Substitutions in a nanobody directed at toxin RelE

A lone phenylalanine, set on a strand beside helices, marked the site on toxin RelE against which this nanobody was modelled.

Target sequence: MDYKIKFLKNVTEKDLPSLPIKIESRVNKAIQERLTVDPVNLGEPLYHSFKGFRRLRVGDYRIMYCADTTKHEVTIVTIGHRDTIYEKALKVLKNHVFQ

Starting nanobody: EVQLVESGGGLVQPGGSLRLSCAASGRGFWLLTMAWYRQAPGKGRELVAGITGFGNTKYADSVKGRFTISRDNAKNTLYLQMNSLRPEDTAVYYCAAKYVLTTSLDGFEESDFDYWGQGTLVTVSS

Computed backbone of the complex, before any changes:
């Protein structure tokens, strides 16, 4: 059963425009081919400050997301380089309400 | 941060054909669900055709079999091929988009779309 993919505003306004073009195409492909199909098993769970969120790796970049298995929805929270993504994610979580 | 610009409108005789284009600027074109809407004088804006990021398509009954929606992800462009045009197809045609990736065809209400072009006028008249 396919998942609907939604994006937080910071992803579409900031994260996507900041990606190298070749990385963007790989990220788009990963979202289309993996997160729509099996977001629970194809991504890795996160812990501690990010409990309830998951991560998908695309080269040196990470896609952070949460999955609602009841609604069959994935929300992309942030996309970024492995070195900076968790700092970005903390800022995003301060500005958003999640279940 | 997606900006949409329609082109290709004009005057055409009944039975004629026209191809509309919508150039999208910005990133993540692959992740967009997109649609064509139209608004005739004195009427509300109505869905003409929609397309998901996976290429799933939906058409209004009034244009089915005559109009074809398509997208070219390499050119970041949405198209509407309109054949067998009728006077009732006369309207301003709008390109619309949202960042939702799905195979579902349920999300094509006007209020679902976040980004809109300025429109291009199509006049079908003898």
């Amino acid at each position: 059963m396919d998942y609907k993919i939604k994006f937080l505003k910071n992803v579409t306004e900031k994260d996507l425009p900041s990606l190298p073009i070749k990385i963007e195409s790989r990220v788009n492909k990963a979202i289309q081919e993996r997160l729509t199909v099996d977001p629970v098993n194809l991504g890795e769970p996160l812990y501690h400050s990010f409990k309830g969120f998951r991560r998908l790796r695309v080269g040196d970049y990470r896609i952070m997301y949460c999955a609602d298995t009841t609604k069959h929805e994935v929300t992309i929270v942030t996309i970024g380089h492995r070195d900076t993504i968790y700092e970005k994610a903390l800022k995003v979580l301060k500005n958003h309400v999640f279940q | 941060e997606v900006q949409l610009v329609e082109s290709g409108g004009g005057l055409v005789q009944p039975g004629g054909s026209l191809r509309l284009s919508c150039a999208a600027s910005g990133r993540g074109f692959w992740l967009l669900t997109m649609a064509w809407y139209r608004q005739a004088p004195g009427k509300g804006r109505e869905l003409v055709a929609g397309i998901t990021g996976f290429g799933n398509t939906k058409y209004a009954d009034s244009v089915k079999g005559r109009f074809t929606i398509s997208r070219d992800n390499a050119k970041n462009t949405l198209y509407l091929q309109m054949n067998s045009l009728r006077p009732e197809d006369t309207a301003v045609y709008y390109c619309a988009a949202k960042y939702v990736l799905t195979t579902s065809l349920d999300g094509f209400e006007e209020s679902d779309f976040d980004y809109w072009g300025q429109g291009t006028l199509v006049t079908v008249s003898s």

Residues were numbered sequentially along each chain, not by an antibody scheme. All structures and changes in binding were computed, and none was confirmed by measurement. Each step altered the best design so far, termed the incumbent.

Step 1. G28S replaced a CDR1 glycine whose backbone hydrogen-bonded to target E24. After this substitution, the binder was predicted to bind more loosely, and the starting design was kept. Serine added hydrogen bonds to target E24 and N28, but binder R27, W30 and F54 lost contacts with target L16, Q32 and T36, respectively. Together, these losses may have outweighed the new bonds.

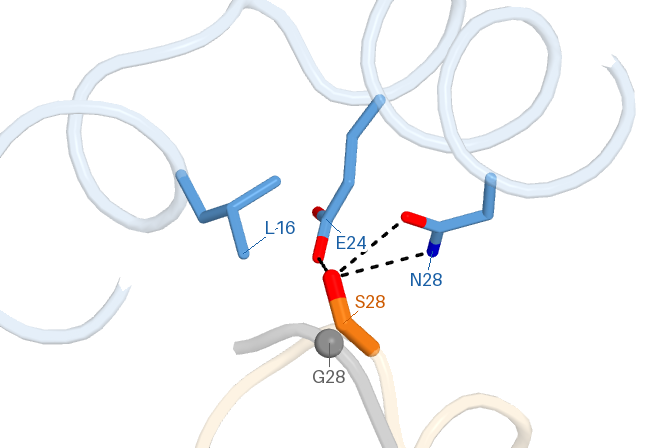
G28S, with the old residue in gray, the new one in orange and target L16, E24 and N28 in blue. The close-ups each come from a single predicted structure, whose polar contacts are dashed; the description keeps to bonds found in a majority of the models.

Step 2. Y99F and Y115W altered CDR3, where Y99 rested on target F7 and T12 and Y115 grazed T12. The pair was computed to be strongly affinity-reducing and was discarded. F99 preserved the packing, while W115 made no stable target contact, a difference too small to explain the result.

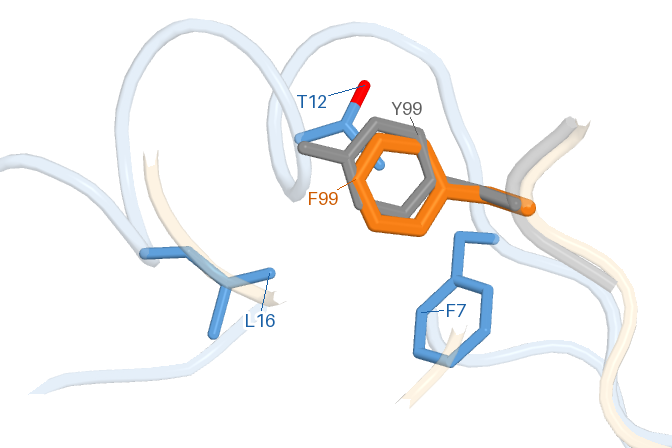
Y99F beside target F7, T12 and L16.

Step 3. Y99F was paired with T103S, at a CDR3 threonine that brushed target D2. Compared with the incumbent, the variant showed about the same predicted affinity and was not adopted. Both new residues kept the old contacts, as might be expected of conservative changes, although binder W30 lost its backbone hydrogen bond to target Q32.

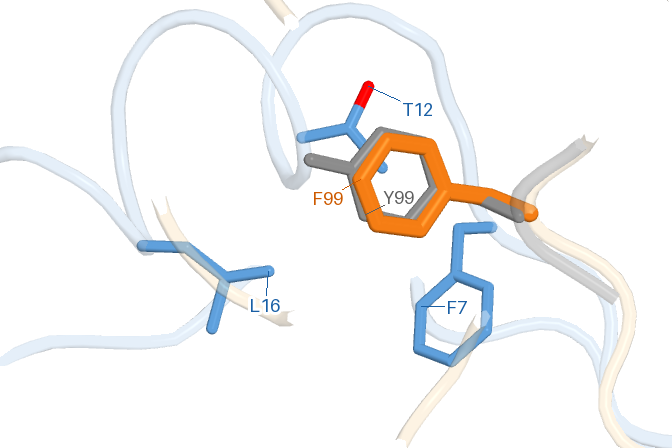
Y99F with target F7, T12 and L16.

Step 4. G53N added a side chain to a CDR2 glycine in marginal contact with target Q32. The variant was expected to lose much affinity and was rejected. Asparagine engaged Q32 no better, while binder L31 lost its packing on target I31, and binder L101 on target T36. The added bulk may have shifted neighbouring loops.

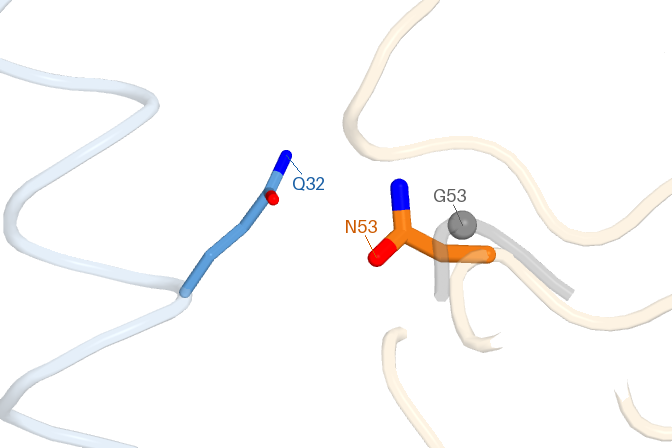
G53N beside target Q32.

Step 5. Y99F alone removed the hydroxyl from the ring lying against target F7 and T12. Afterwards, the binder was predicted to bind much as before, and the incumbent stood. The packing persisted, so the hydroxyl appeared dispensable, which implicated Y115W in the loss at step 2.

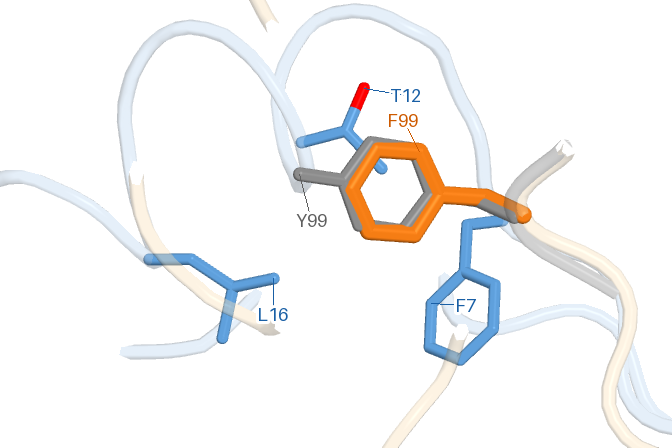
Y99F near target F7, T12 and L16.

Step 6. Y99A removed the whole ring from target F7 and T12. The substitution was modelled as affinity-enhancing, and the variant became the incumbent. A99 formed a backbone-to-backbone hydrogen bond with F7. Binder W30 gained packing on F7 and a hydrogen bond to target E24, while binder L31 moved from target N28 and I31 to T12. Removing the ring probably let the backbone approach the strand and made room for the tryptophan.

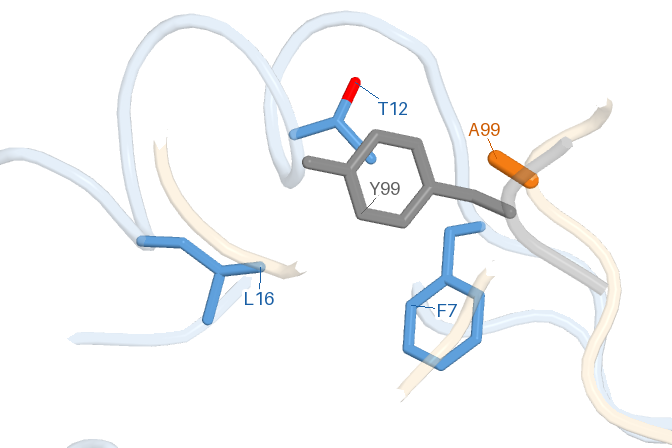
Y99A beside target F7, T12 and L16.

Step 7. G28S was tested with A99 in place, the glycine backbone still bonding to target E24. Relative to the incumbent, this binder showed a predicted loss of affinity and was dropped. Serine contacted target T12 instead, binder W30 lost its bond to E24, and binder R27 no longer packed against target L16, suggesting an unfavourable rearrangement of CDR1.

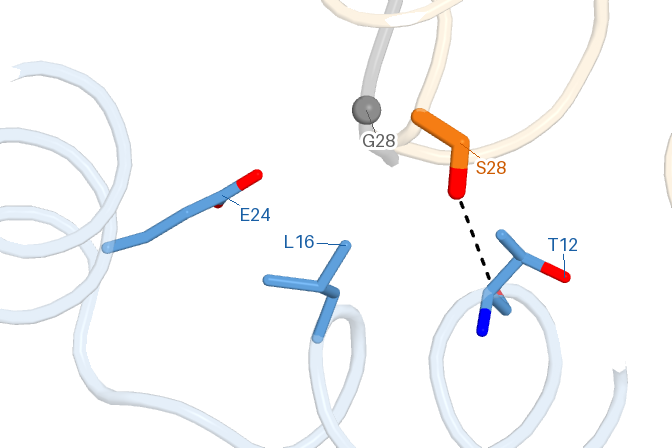
G28S with target T12, L16 and E24.

Step 8. G28S was combined with W30D, at a CDR1 tryptophan that lay against target F7 and N28 and, like G28, bonded to target E24. The variant was expected to lose considerable affinity and was rejected. S28 bonded to E24 and N28, and D30 to target Q32. These polar contacts apparently could not replace the large aromatic surface, although the two substitutions were not separated here.

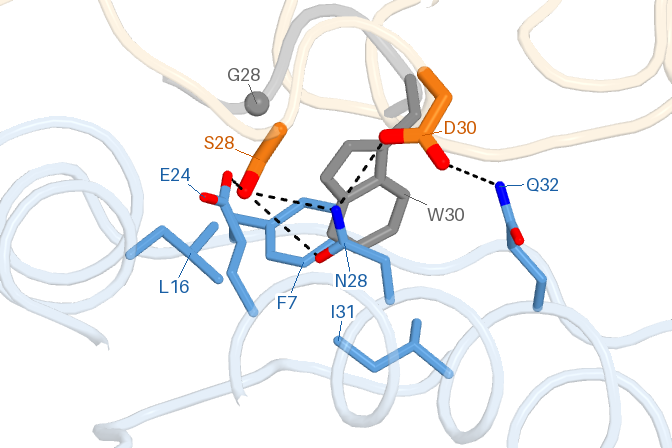
W30D and G28S among target F7, L16, E24, N28, I31 and Q32.

Step 9. G28S and A99F changed residues whose backbones bonded to target E24 and F7, respectively. After both substitutions, the binder was predicted to bind far more loosely, and neither was kept. S28 bonded to target E24 and N28. F99 rested on target F7 and T12, but the backbone bond to F7 vanished, as did the packing of binder W30 there. The two binder rings may have competed for F7.

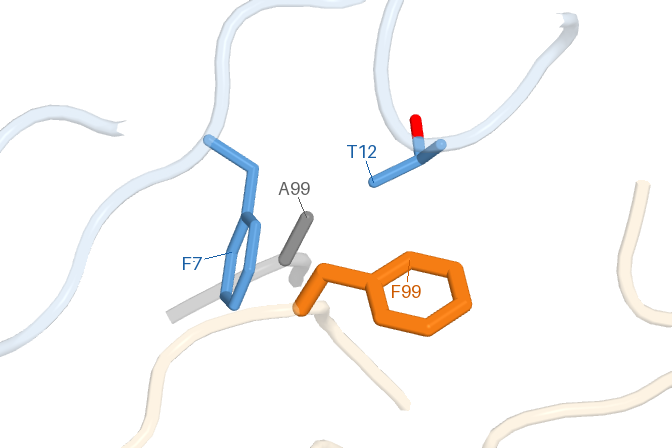
A99F beside target F7 and T12.

Step 10. W30D alone took the tryptophan away from target F7, E24 and N28. The change was computed to be strongly affinity-reducing and was discarded. Aspartate contacted target N28 and Q32 but not F7. With only alanine at binder position 99, F7 was probably left poorly covered.

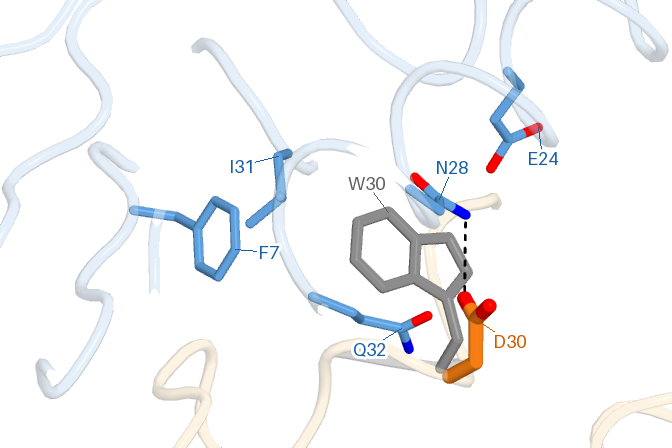
W30D among target F7, E24, N28, I31 and Q32.

Step 11. W30S replaced the same tryptophan, and T103S a threonine now resting on target M1. Against the incumbent, the variant showed lower predicted affinity and was set aside. S30 bonded to target Q32, and S103 merely grazed target D2. Lost aromatic cover of target F7 was again plausible, though T103S may have contributed.

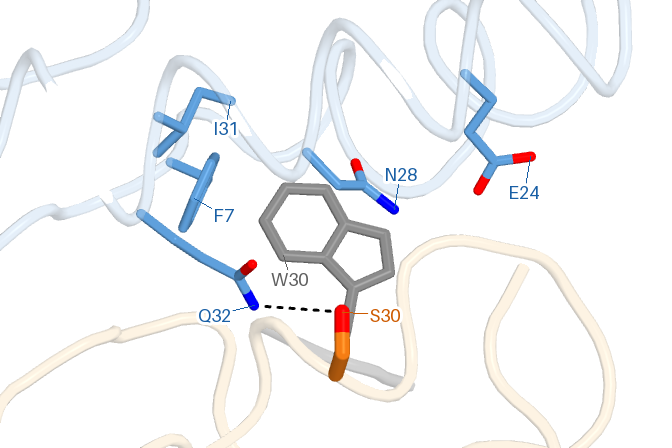
W30S among target F7, E24, N28, I31 and Q32.

Step 12. W30D and A99F replaced the tryptophan lying on target F7 and the alanine bonded to the F7 backbone. The variant was expected to gain affinity and became the incumbent. The D30 backbone bonded to target Q32, and F99 packed against target T12. Since only A99F distinguished this design from that of step 10, the positions appeared coupled: the site may have suited one large ring between them better than two or none.

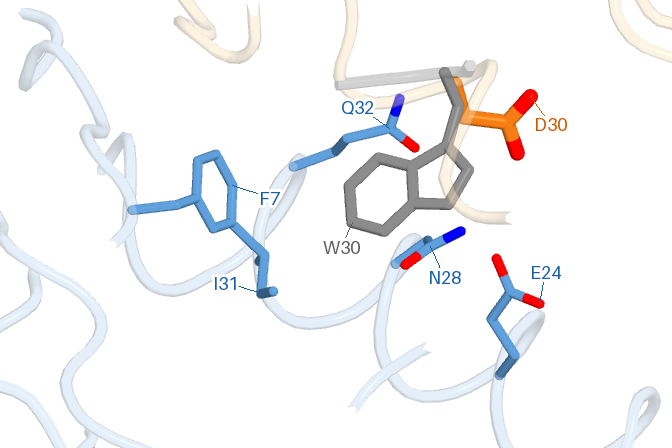
W30D with target F7, E24, N28, I31 and Q32.

Step 13. M34L changed a CDR1 residue without stable target contact, and V100T a CDR3 residue lying against target K4. After these substitutions, predicted binding was about the same, and neither was carried forward. L34 stayed out of the interface, and T100 kept the K4 contact, presumably because threonine resembles valine in shape.

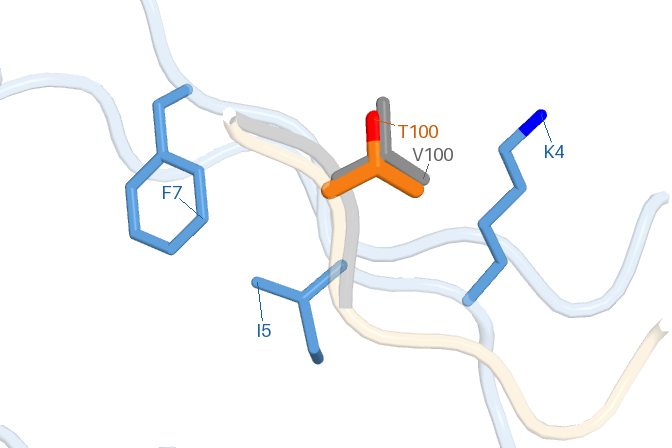
V100T beside target K4, I5 and F7.

Step 14. F99V and L101E altered CDR3, where F99 touched target T12. L101 paired its backbone with target I5 and nestled among target I5, I31, Q32 and T36. The combination was modelled as strongly affinity-reducing and was rejected. No reliable binding geometry emerged, so new contacts could not be assigned. Placing a charge among isoleucines was probably costly, but losing the ring could also have mattered.

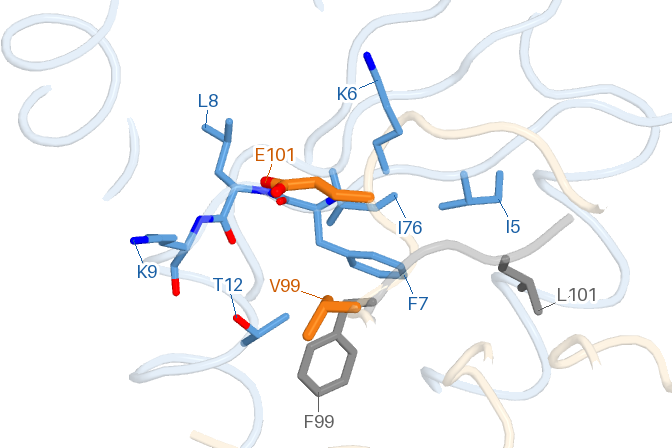
L101E and F99V, overlaid on the earlier design's pose, near target I5, K6, F7 and T12.

Step 15. G28S, at the glycine bonded to target E24, was paired with K98V, at a CDR3 lysine lacking stable target contact. Compared with the incumbent, this binder showed a predicted gain in affinity and replaced it. S28 added hydrogen bonds to target E24 and N28, and binder D30 also bonded to N28. Binder R27 lost target L16 but regained a bond to the backbone of target P17. V98 stayed off the target. Serine may have fitted better beside D30 and F99, or valine may have acted indirectly, so neither could be credited alone.

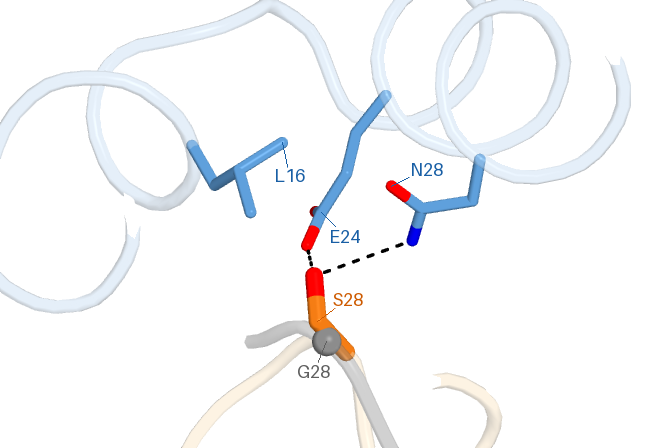
G28S beside target L16, E24 and N28.

Step 16. S28T and F99Y enlarged the serine bonded to target E24 and N28 and the ring now resting on target F7 and T12. The variant was expected to lose much affinity and was rejected. T28 gave up those hydrogen bonds and lay against target L16, whereas Y99 kept the ring contacts. This pointed to the branched threonine, although a cost from tyrosine in this background was not excluded.

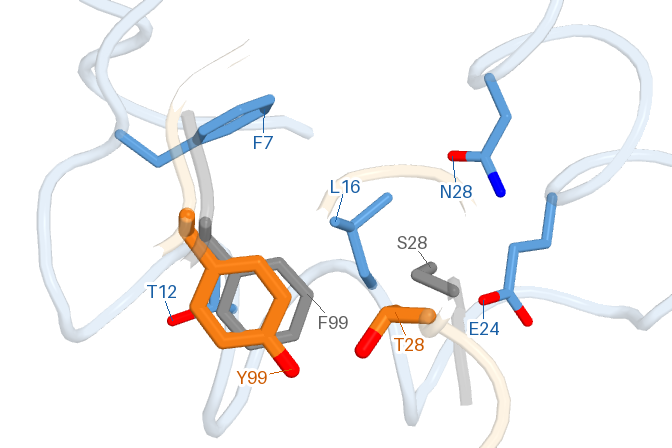
F99Y and S28T among target F7, T12, L16, E24 and N28.

The best design overall came from step 15. It carried G28S, W30D, K98V and Y99F, had a confidently modelled interface, and was predicted to bind far better than the start.

Final nanobody: EVQLVESGGGLVQPGGSLRLSCAASGRSFDLLTMAWYRQAPGKGRELVAGITGFGNTKYADSVKGRFTISRDNAKNTLYLQMNSLRPEDTAVYYCAAVFVLTTSLDGFEESDFDYWGQGTLVTVSS

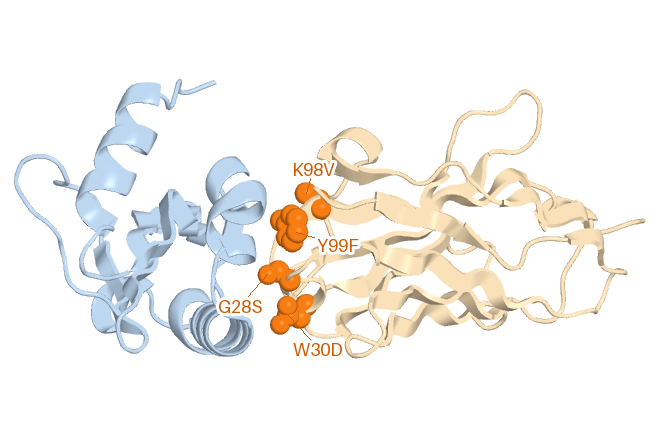
The final complex, with the target in pale blue, the binder in pale orange and side chains differing from the start as orange spheres.

The predictions favoured nonpolar CDR3 residues along the target strand. Binder L101 paired with target I5, binder F99 covered target F7 and T12, and either valine or threonine at position 100 lay against target K4. Toward the helix they favoured polar CDR1 residues, with R27 forming a salt bridge to target E24, and S28 and D30 bonding to target N28. Binder L31 and F54 added packing and D114 a salt bridge to target K9, although these, like R27, were never varied.

The predictions also favoured a single large aromatic residue across binder positions 30 and 99, either W30 with A99 or D30 with F99. Serine at 28 was favoured only alongside D30, V98 and F99. They argued against asparagine at 53, tryptophan at 115 and, less certainly, threonine at 28 and glutamate at 101.